The binder covered a largely hydrophobic surface of a cysteine hydrolase family protein from Faecalibacillus intestinalis, made up of exposed strand edges and the helices and loops beside them. The binder had 66 residues, and a script chose edits to the best design so far, called the parent. All structures and binding outcomes described here were computed, not measured.

Target sequence: MKKLLIVVDYQKDFVNGSLGFKEAEDLDEYLASLIDQYHQNKDDVIFTFDTHQNNYLETQEGKNLPIEHCIKNSDGWELYGKVNTAKKEYDICIEKTTFGSLELGNYLKGKAYSQNMLIL

Starting binder sequence: SLRAESRYIDDDKGSYMEFTLRDEDEDLSITAIAPYNPPNSPLGPEPEVREVDGVLVIDIRRVPRR

## Variant 1: positions 26 and 33

The binder carrying glutamate 26 to threonine and isoleucine 33 to lysine was predicted to bind far more weakly than the parent, which was kept. The binder's Glu26, in a loop, had hydrogen-bonded to target Ser114. Its Ile33, on the third strand, had paired backbones with target Ile6 and Val8 and rested against Leu31. The variant could not be placed reliably on the target. Burying a charge in a hydrophobic site was a plausible cause, though the edits were not separated.

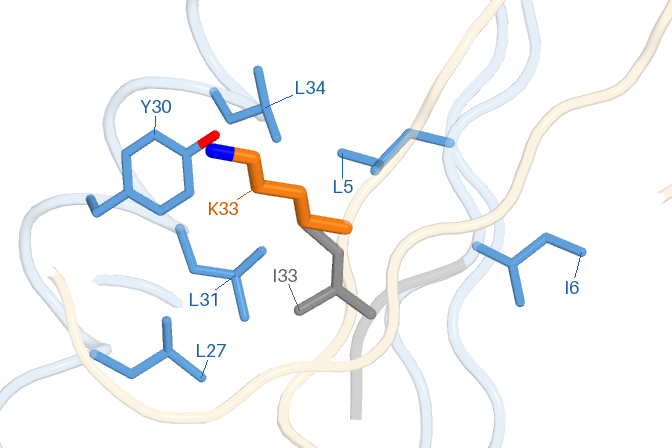
Isoleucine 33 to lysine, overlaid on the parent's pose near target Ile6, Leu27 and Leu31, with the old side chain gray, the new one orange and target residues blue. The close-ups each come from a single predicted structure, whose polar contacts are dashed; some don't hold up in repeat predictions, and the text doesn't count them.

## Variant 2: position 66

For the arginine 66 to asparagine variant, predicted binding persisted essentially unchanged, and the parent stayed. The binder's terminal arginine had only grazed target Asn64, and asparagine found no lasting partner, so there was apparently little to lose.

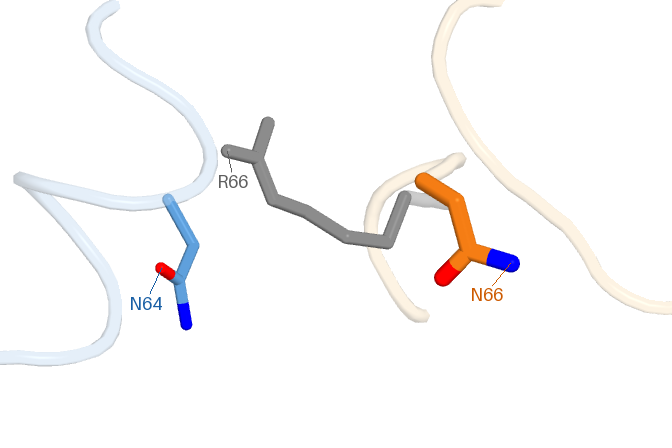
Arginine 66 to asparagine, with target Asn64.

## Variant 3: position 64

Applied to the parent, proline 64 to leucine favored binding in the prediction, and this variant became the parent. At the end of the binder's fifth strand, proline had touched target Glu61, Asn64 and Leu65; leucine kept the last two. A longer, more flexible nonpolar side chain may have fitted better against Leu65, although the contacts alone did not explain the gain.

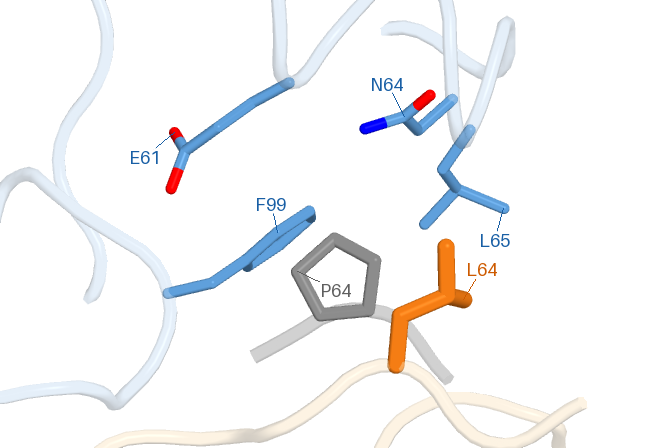
Proline 64 to leucine, with target Glu61, Asn64, Leu65 and Phe99.

## Variant 4: positions 30 and 50

The forecast for isoleucine 30 to glutamine with arginine 50 to glutamine was weaker binding, so both were dropped. Ile30, on the binder's third strand, had nestled against target Leu4, Ile6 and Met117, whereas glutamine reached only Leu4. Position 50 had no stable contact in either form. A polar amide in that oily cluster was therefore the likelier cause.

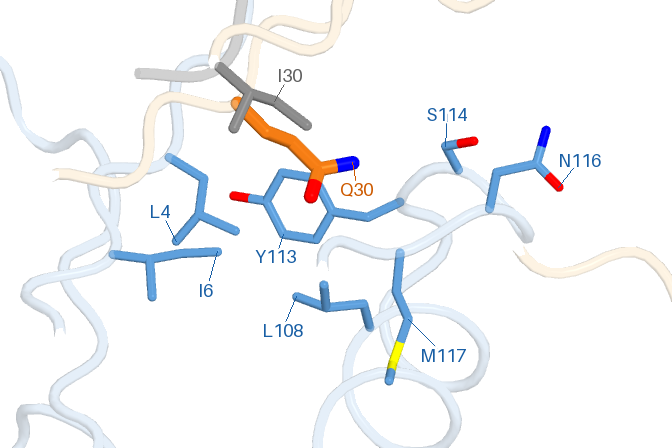
Isoleucine 30 to glutamine, with target residues including Leu4, Ile6 and Met117.

## Variant 5: position 37

The binder carrying asparagine 37 to serine underperformed the parent in predicted binding and was set aside. Both side chains touched target Phe21 from a binder loop. Contacts were lost elsewhere, including binder Leu43 with target Leu65, but nothing at the edited site explained the decline.

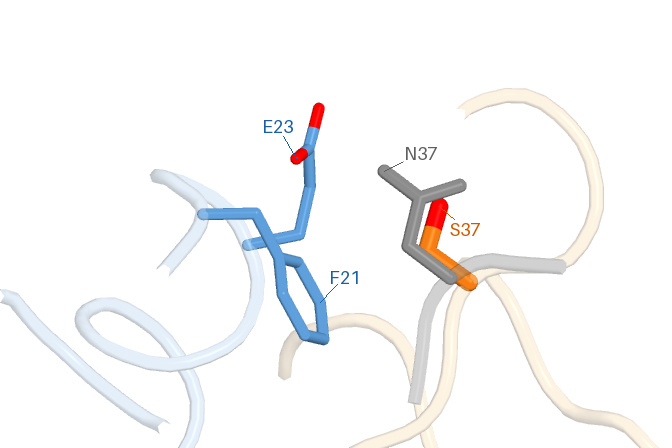
Asparagine 37 to serine, with target Phe21 and Glu23.

## Variant 6: positions 31 and 47

With threonine 31 to glutamate and proline 47 to isoleucine, modelled binding improved, and both edits entered the parent. The binder's Glu31 preserved threonine's backbone bonds to target Leu4 and Ile6 and its contact with Leu5, while its longer side chain added a hydrogen bond to Tyr38. Position 47, on the fourth strand, made no lasting contact before or after, though binder Asn40 and Pro42 now met target Phe21 and Leu19, respectively. Either the change at position 31 or a backbone freed from proline could have contributed.

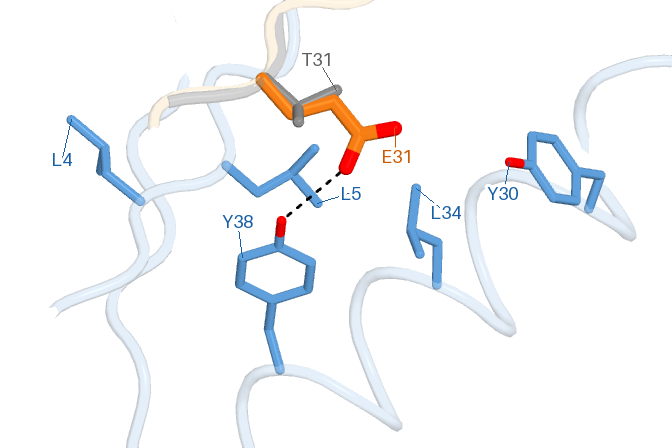
Threonine 31 to glutamate, with target residues including Leu5 and Tyr38.

## Variant 7: positions 55 and 58

Applied together, valine 55 to glutamate and isoleucine 58 to leucine were predicted to be neutral and were not retained. Both sat on the binder's fifth strand. Glu55 gave up valine's contact with target Met117 but formed a salt bridge with Lys109. Leu58 also lost Met117, while keeping Ile119 and the backbone bonds to Leu118 and Leu120. The new charge pair may have offset the lost packing, or neither mattered much.

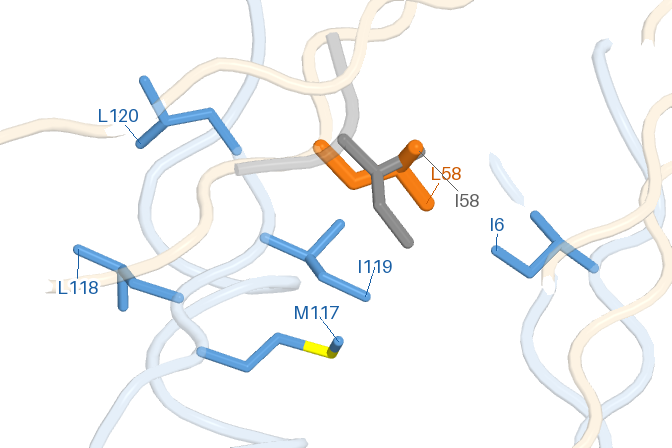
Isoleucine 58 to leucine, with target Ile6 and Met117 through Leu120.

## Variant 8: positions 18 and 58

Glutamate 18 to arginine with isoleucine 58 to leucine gave about the same computed binding, leaving the parent in place. The charge reversal on the binder's second strand involved no persistent target contact. This time Leu58 kept target Met117 and lost Ile119, with its backbone bonds intact. Either nonpolar isomer seemed to serve.

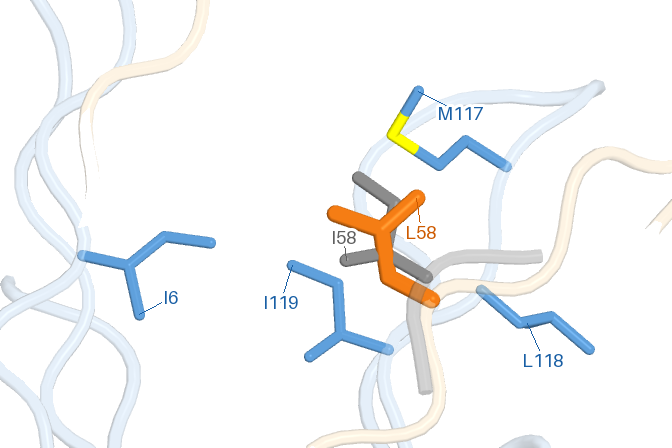
Isoleucine 58 to leucine, with target Ile6, Met117, Leu118 and Ile119.

## Variant 9: positions 33 and 62

The binder carrying isoleucine 33 to valine and arginine 62 to lysine fell far below the parent in predicted binding and was discarded. Its Val33 kept isoleucine's backbone bonds and contact with target Leu31. On the fifth strand, Lys62 still touched target Phe14 but exchanged arginine's salt bridge with Asp9 for bridges with Asp50 and Glu61 and hydrogen bonds to His52 and His69. Binder Asn37 and Asn40 also lost target Phe21. The lost Asp9 pairing or valine's smaller bulk may have been responsible; the new polar contacts evidently did not compensate.

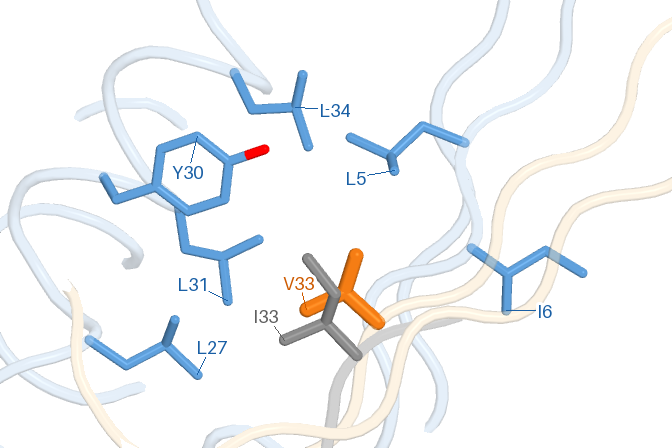
Isoleucine 33 to valine, with target residues including Ile6, Leu27 and Leu31.

## Variant 10: position 37

For asparagine 37 to serine, now made in the later parent, predicted binding held steady, and the edit was not adopted. Serine again kept the contact with target Phe21, this time without losses elsewhere. The earlier penalty therefore seemed to depend on the surrounding design, or on variation between predictions.

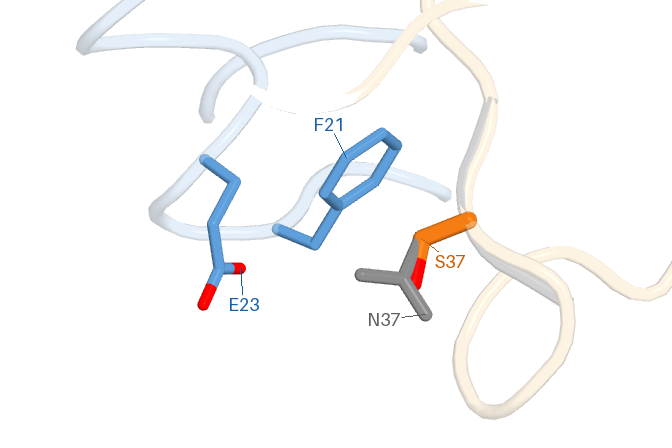
Asparagine 37 to serine, with target Phe21 and Glu23.

## Variant 11: position 13

Applied to the parent, lysine 13 to arginine was neutral for modelled binding and was not carried forward. In this binder loop, both residues made a backbone hydrogen bond with target Leu27 and lay against Tyr30. Either long, basic side chain could presumably cover the aromatic ring.

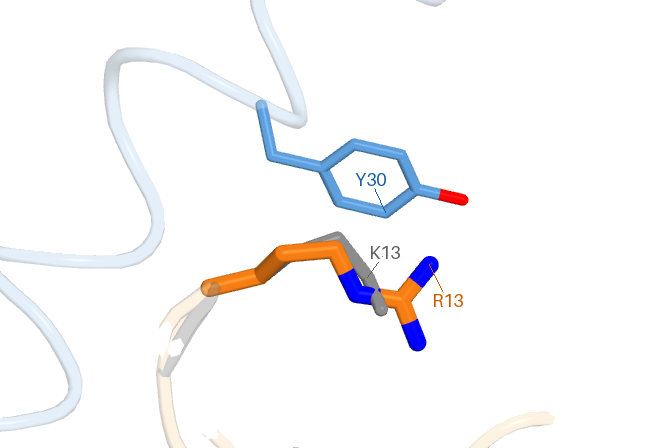
Lysine 13 to arginine, with target Tyr30.

## Variant 12: positions 29 and 60

The prediction for serine 29 to alanine with isoleucine 60 to aspartate was much weaker binding, and the parent stood. The binder's Ala29 retained serine's contact with target Met1 and backbone bonds to Lys2 and Leu4. Ile60, on the fifth strand, had packed against target Ile6, Val8 and Lys96 and bonded to the Leu120 backbone; aspartate held none of these. A short, charged side chain in a hydrophobic site was the probable, though not isolated, cause.

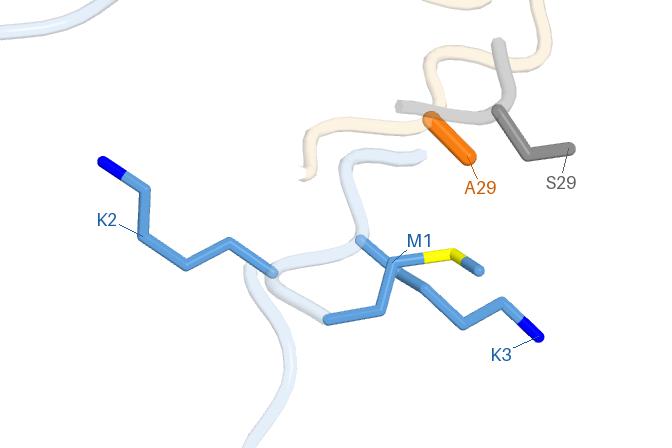
Serine 29 to alanine, with target Met1, Lys2 and Lys3.

## Variant 13: positions 10 and 27

The binder carrying aspartate 10 to histidine and aspartate 27 to phenylalanine matched the parent in predicted binding and did not replace it. On its first strand, His10 leaned on target Glu23, which aspartate had only brushed. On the third, Phe27 lost a hydrogen bond to the target Met1 backbone but kept the packing there and the backbone pairing with Lys2. The lost bond appeared dispensable, unless the new contact made up for it.

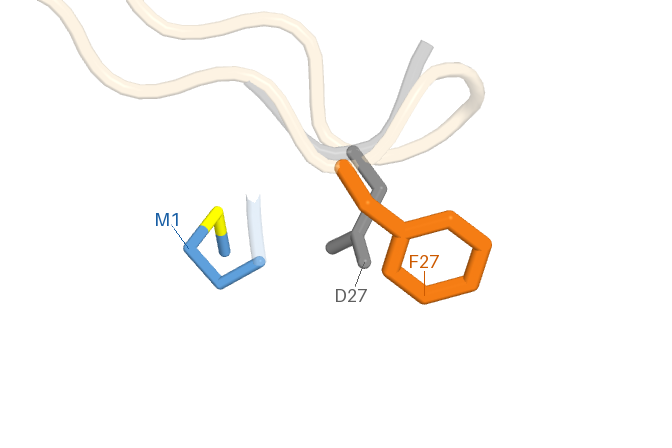
Aspartate 27 to phenylalanine, with target Met1.

## Variant 14: position 15

For the serine 15 to tyrosine variant, computed binding deteriorated sharply, and the parent was kept. On the binder's second strand, tyrosine preserved serine's packing and backbone bond with target Glu23 and also reached Phe21, while binder Asn40 lost its contact with that residue. The bulky ring may have crowded the binder loop that covered Phe21.

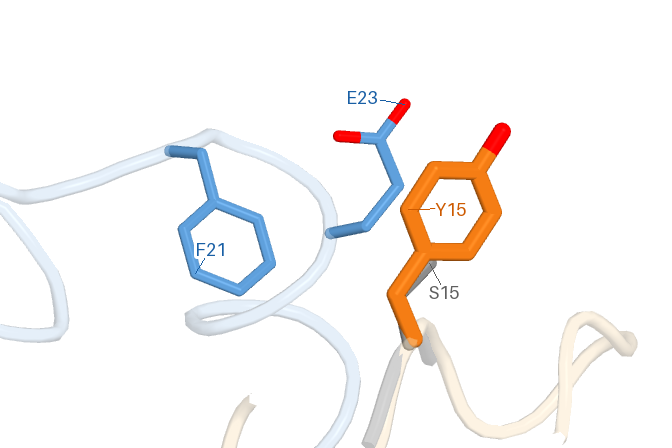
Serine 15 to tyrosine, with target Phe21 and Glu23.

## Variant 15: position 36

Applied to the parent, tyrosine 36 to leucine disfavored binding in the prediction and was dropped. Neither side chain did more than skim target Phe21. However, binder Asn37 and Asn40 lost Phe21, and binder Pro42 lost target Leu19, suggesting that tyrosine had helped to hold this loop in shape.

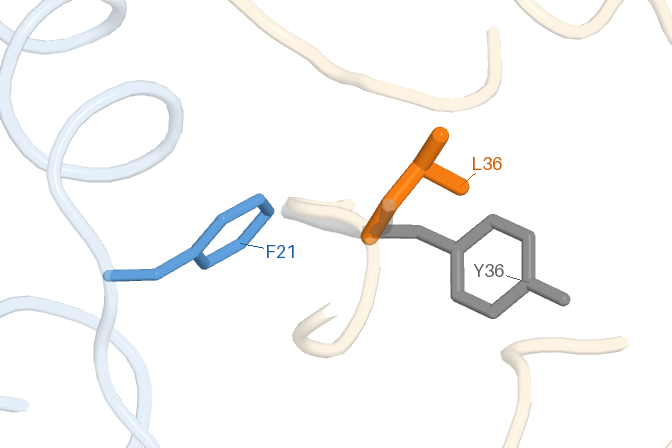
Tyrosine 36 to leucine, with target Phe21.

## Variant 16: position 50

Arginine 50 to tyrosine was expected to bind about as well as the parent, which remained. From the binder's fourth strand, both residues made only glancing contact with target Leu120, probably too little for charge or aromaticity to matter.

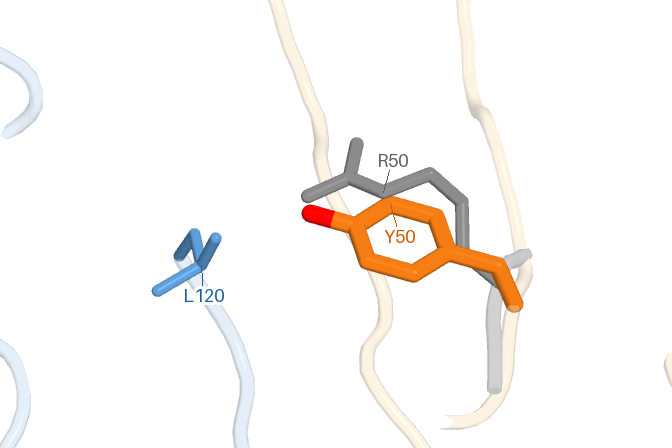
Arginine 50 to tyrosine, with target Leu120.

## Variant 17: positions 31 and 59

The binder carrying glutamate 31 to leucine and aspartate 59 to glutamate equalled the parent in predicted binding and was not taken further. Its Leu31 kept the backbone bonds and the contact with target Leu5 but could not hydrogen-bond to Tyr38. Position 59 stayed at the fringe of target Leu120. The Tyr38 bond thus seemed inessential, and was a doubtful explanation for the gain in variant 6.

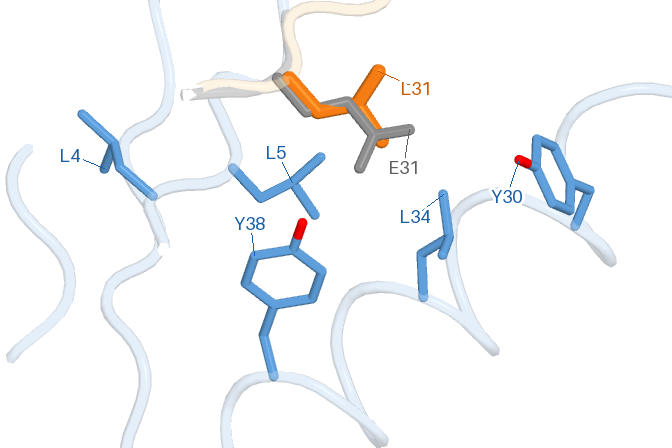
Glutamate 31 to leucine, with target residues including Leu5 and Tyr38.

## Variant 18: position 64

For the leucine 64 to methionine variant, modelled binding was essentially unchanged, and leucine stayed. Methionine lost target Asn64 but kept Leu65, consistent with a flexible nonpolar side chain being sufficient there.

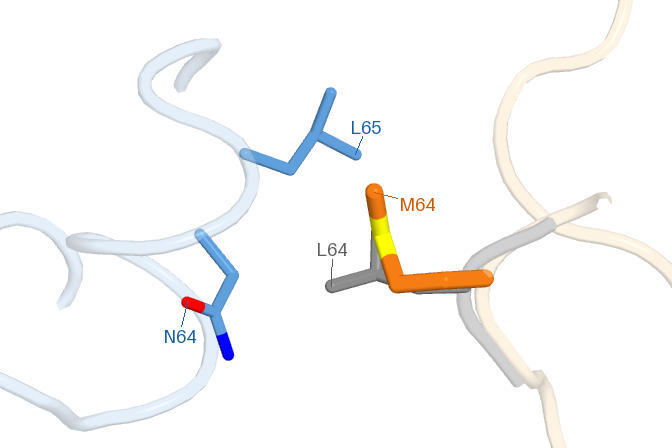
Leucine 64 to methionine, with target Asn64 and Leu65.

## The design and its target

The best design overall was variant 6, which combined proline 64 to leucine, threonine 31 to glutamate and proline 47 to isoleucine. It was predicted to bind far better than the starting binder, with a confidently modelled interface.

Final binder sequence: SLRAESRYIDDDKGSYMEFTLRDEDEDLSIEAIAPYNPPNSPLGPEIEVREVDGVLVIDIRRVLRR

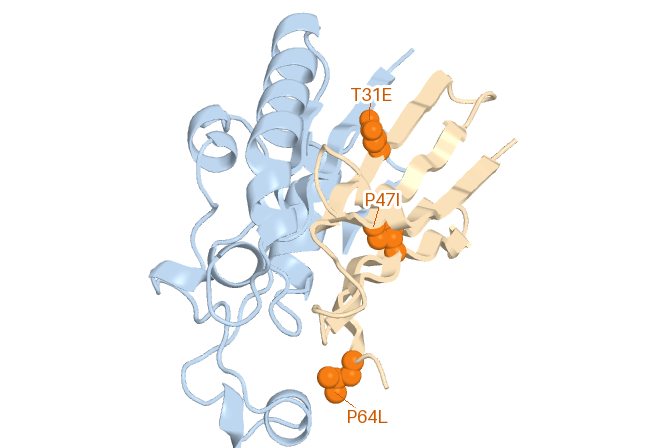
The final complex, with the target pale blue, the binder pale orange and side chains that differ from the start as orange spheres.

The predictions favored a binder that paired backbones with two target strands: binder positions 27 to 33 along target Lys2 to Val8, and positions 56 to 60 along target Asn116 to Leu120. They favored nonpolar side chains on this framework, with isoleucine at binder positions 30, 33 and 60, isoleucine or leucine at 58, and leucine or methionine at 64 against target Leu65. Position 31 accepted glutamate or leucine, and position 13 lysine or arginine.

Around target Phe21, the predictions favored a small serine at binder position 15 and tyrosine at 36; a bulky ring at the first or leucine at the second was best avoided. They also argued against polar or charged residues at 30, 33 and 60, and for keeping binder Arg62 paired with target Asp9, although those lessons came from paired edits. Extra contacts alone did not ensure stronger predicted binding, and peripheral positions such as 18, 50 and 66 offered little to gain.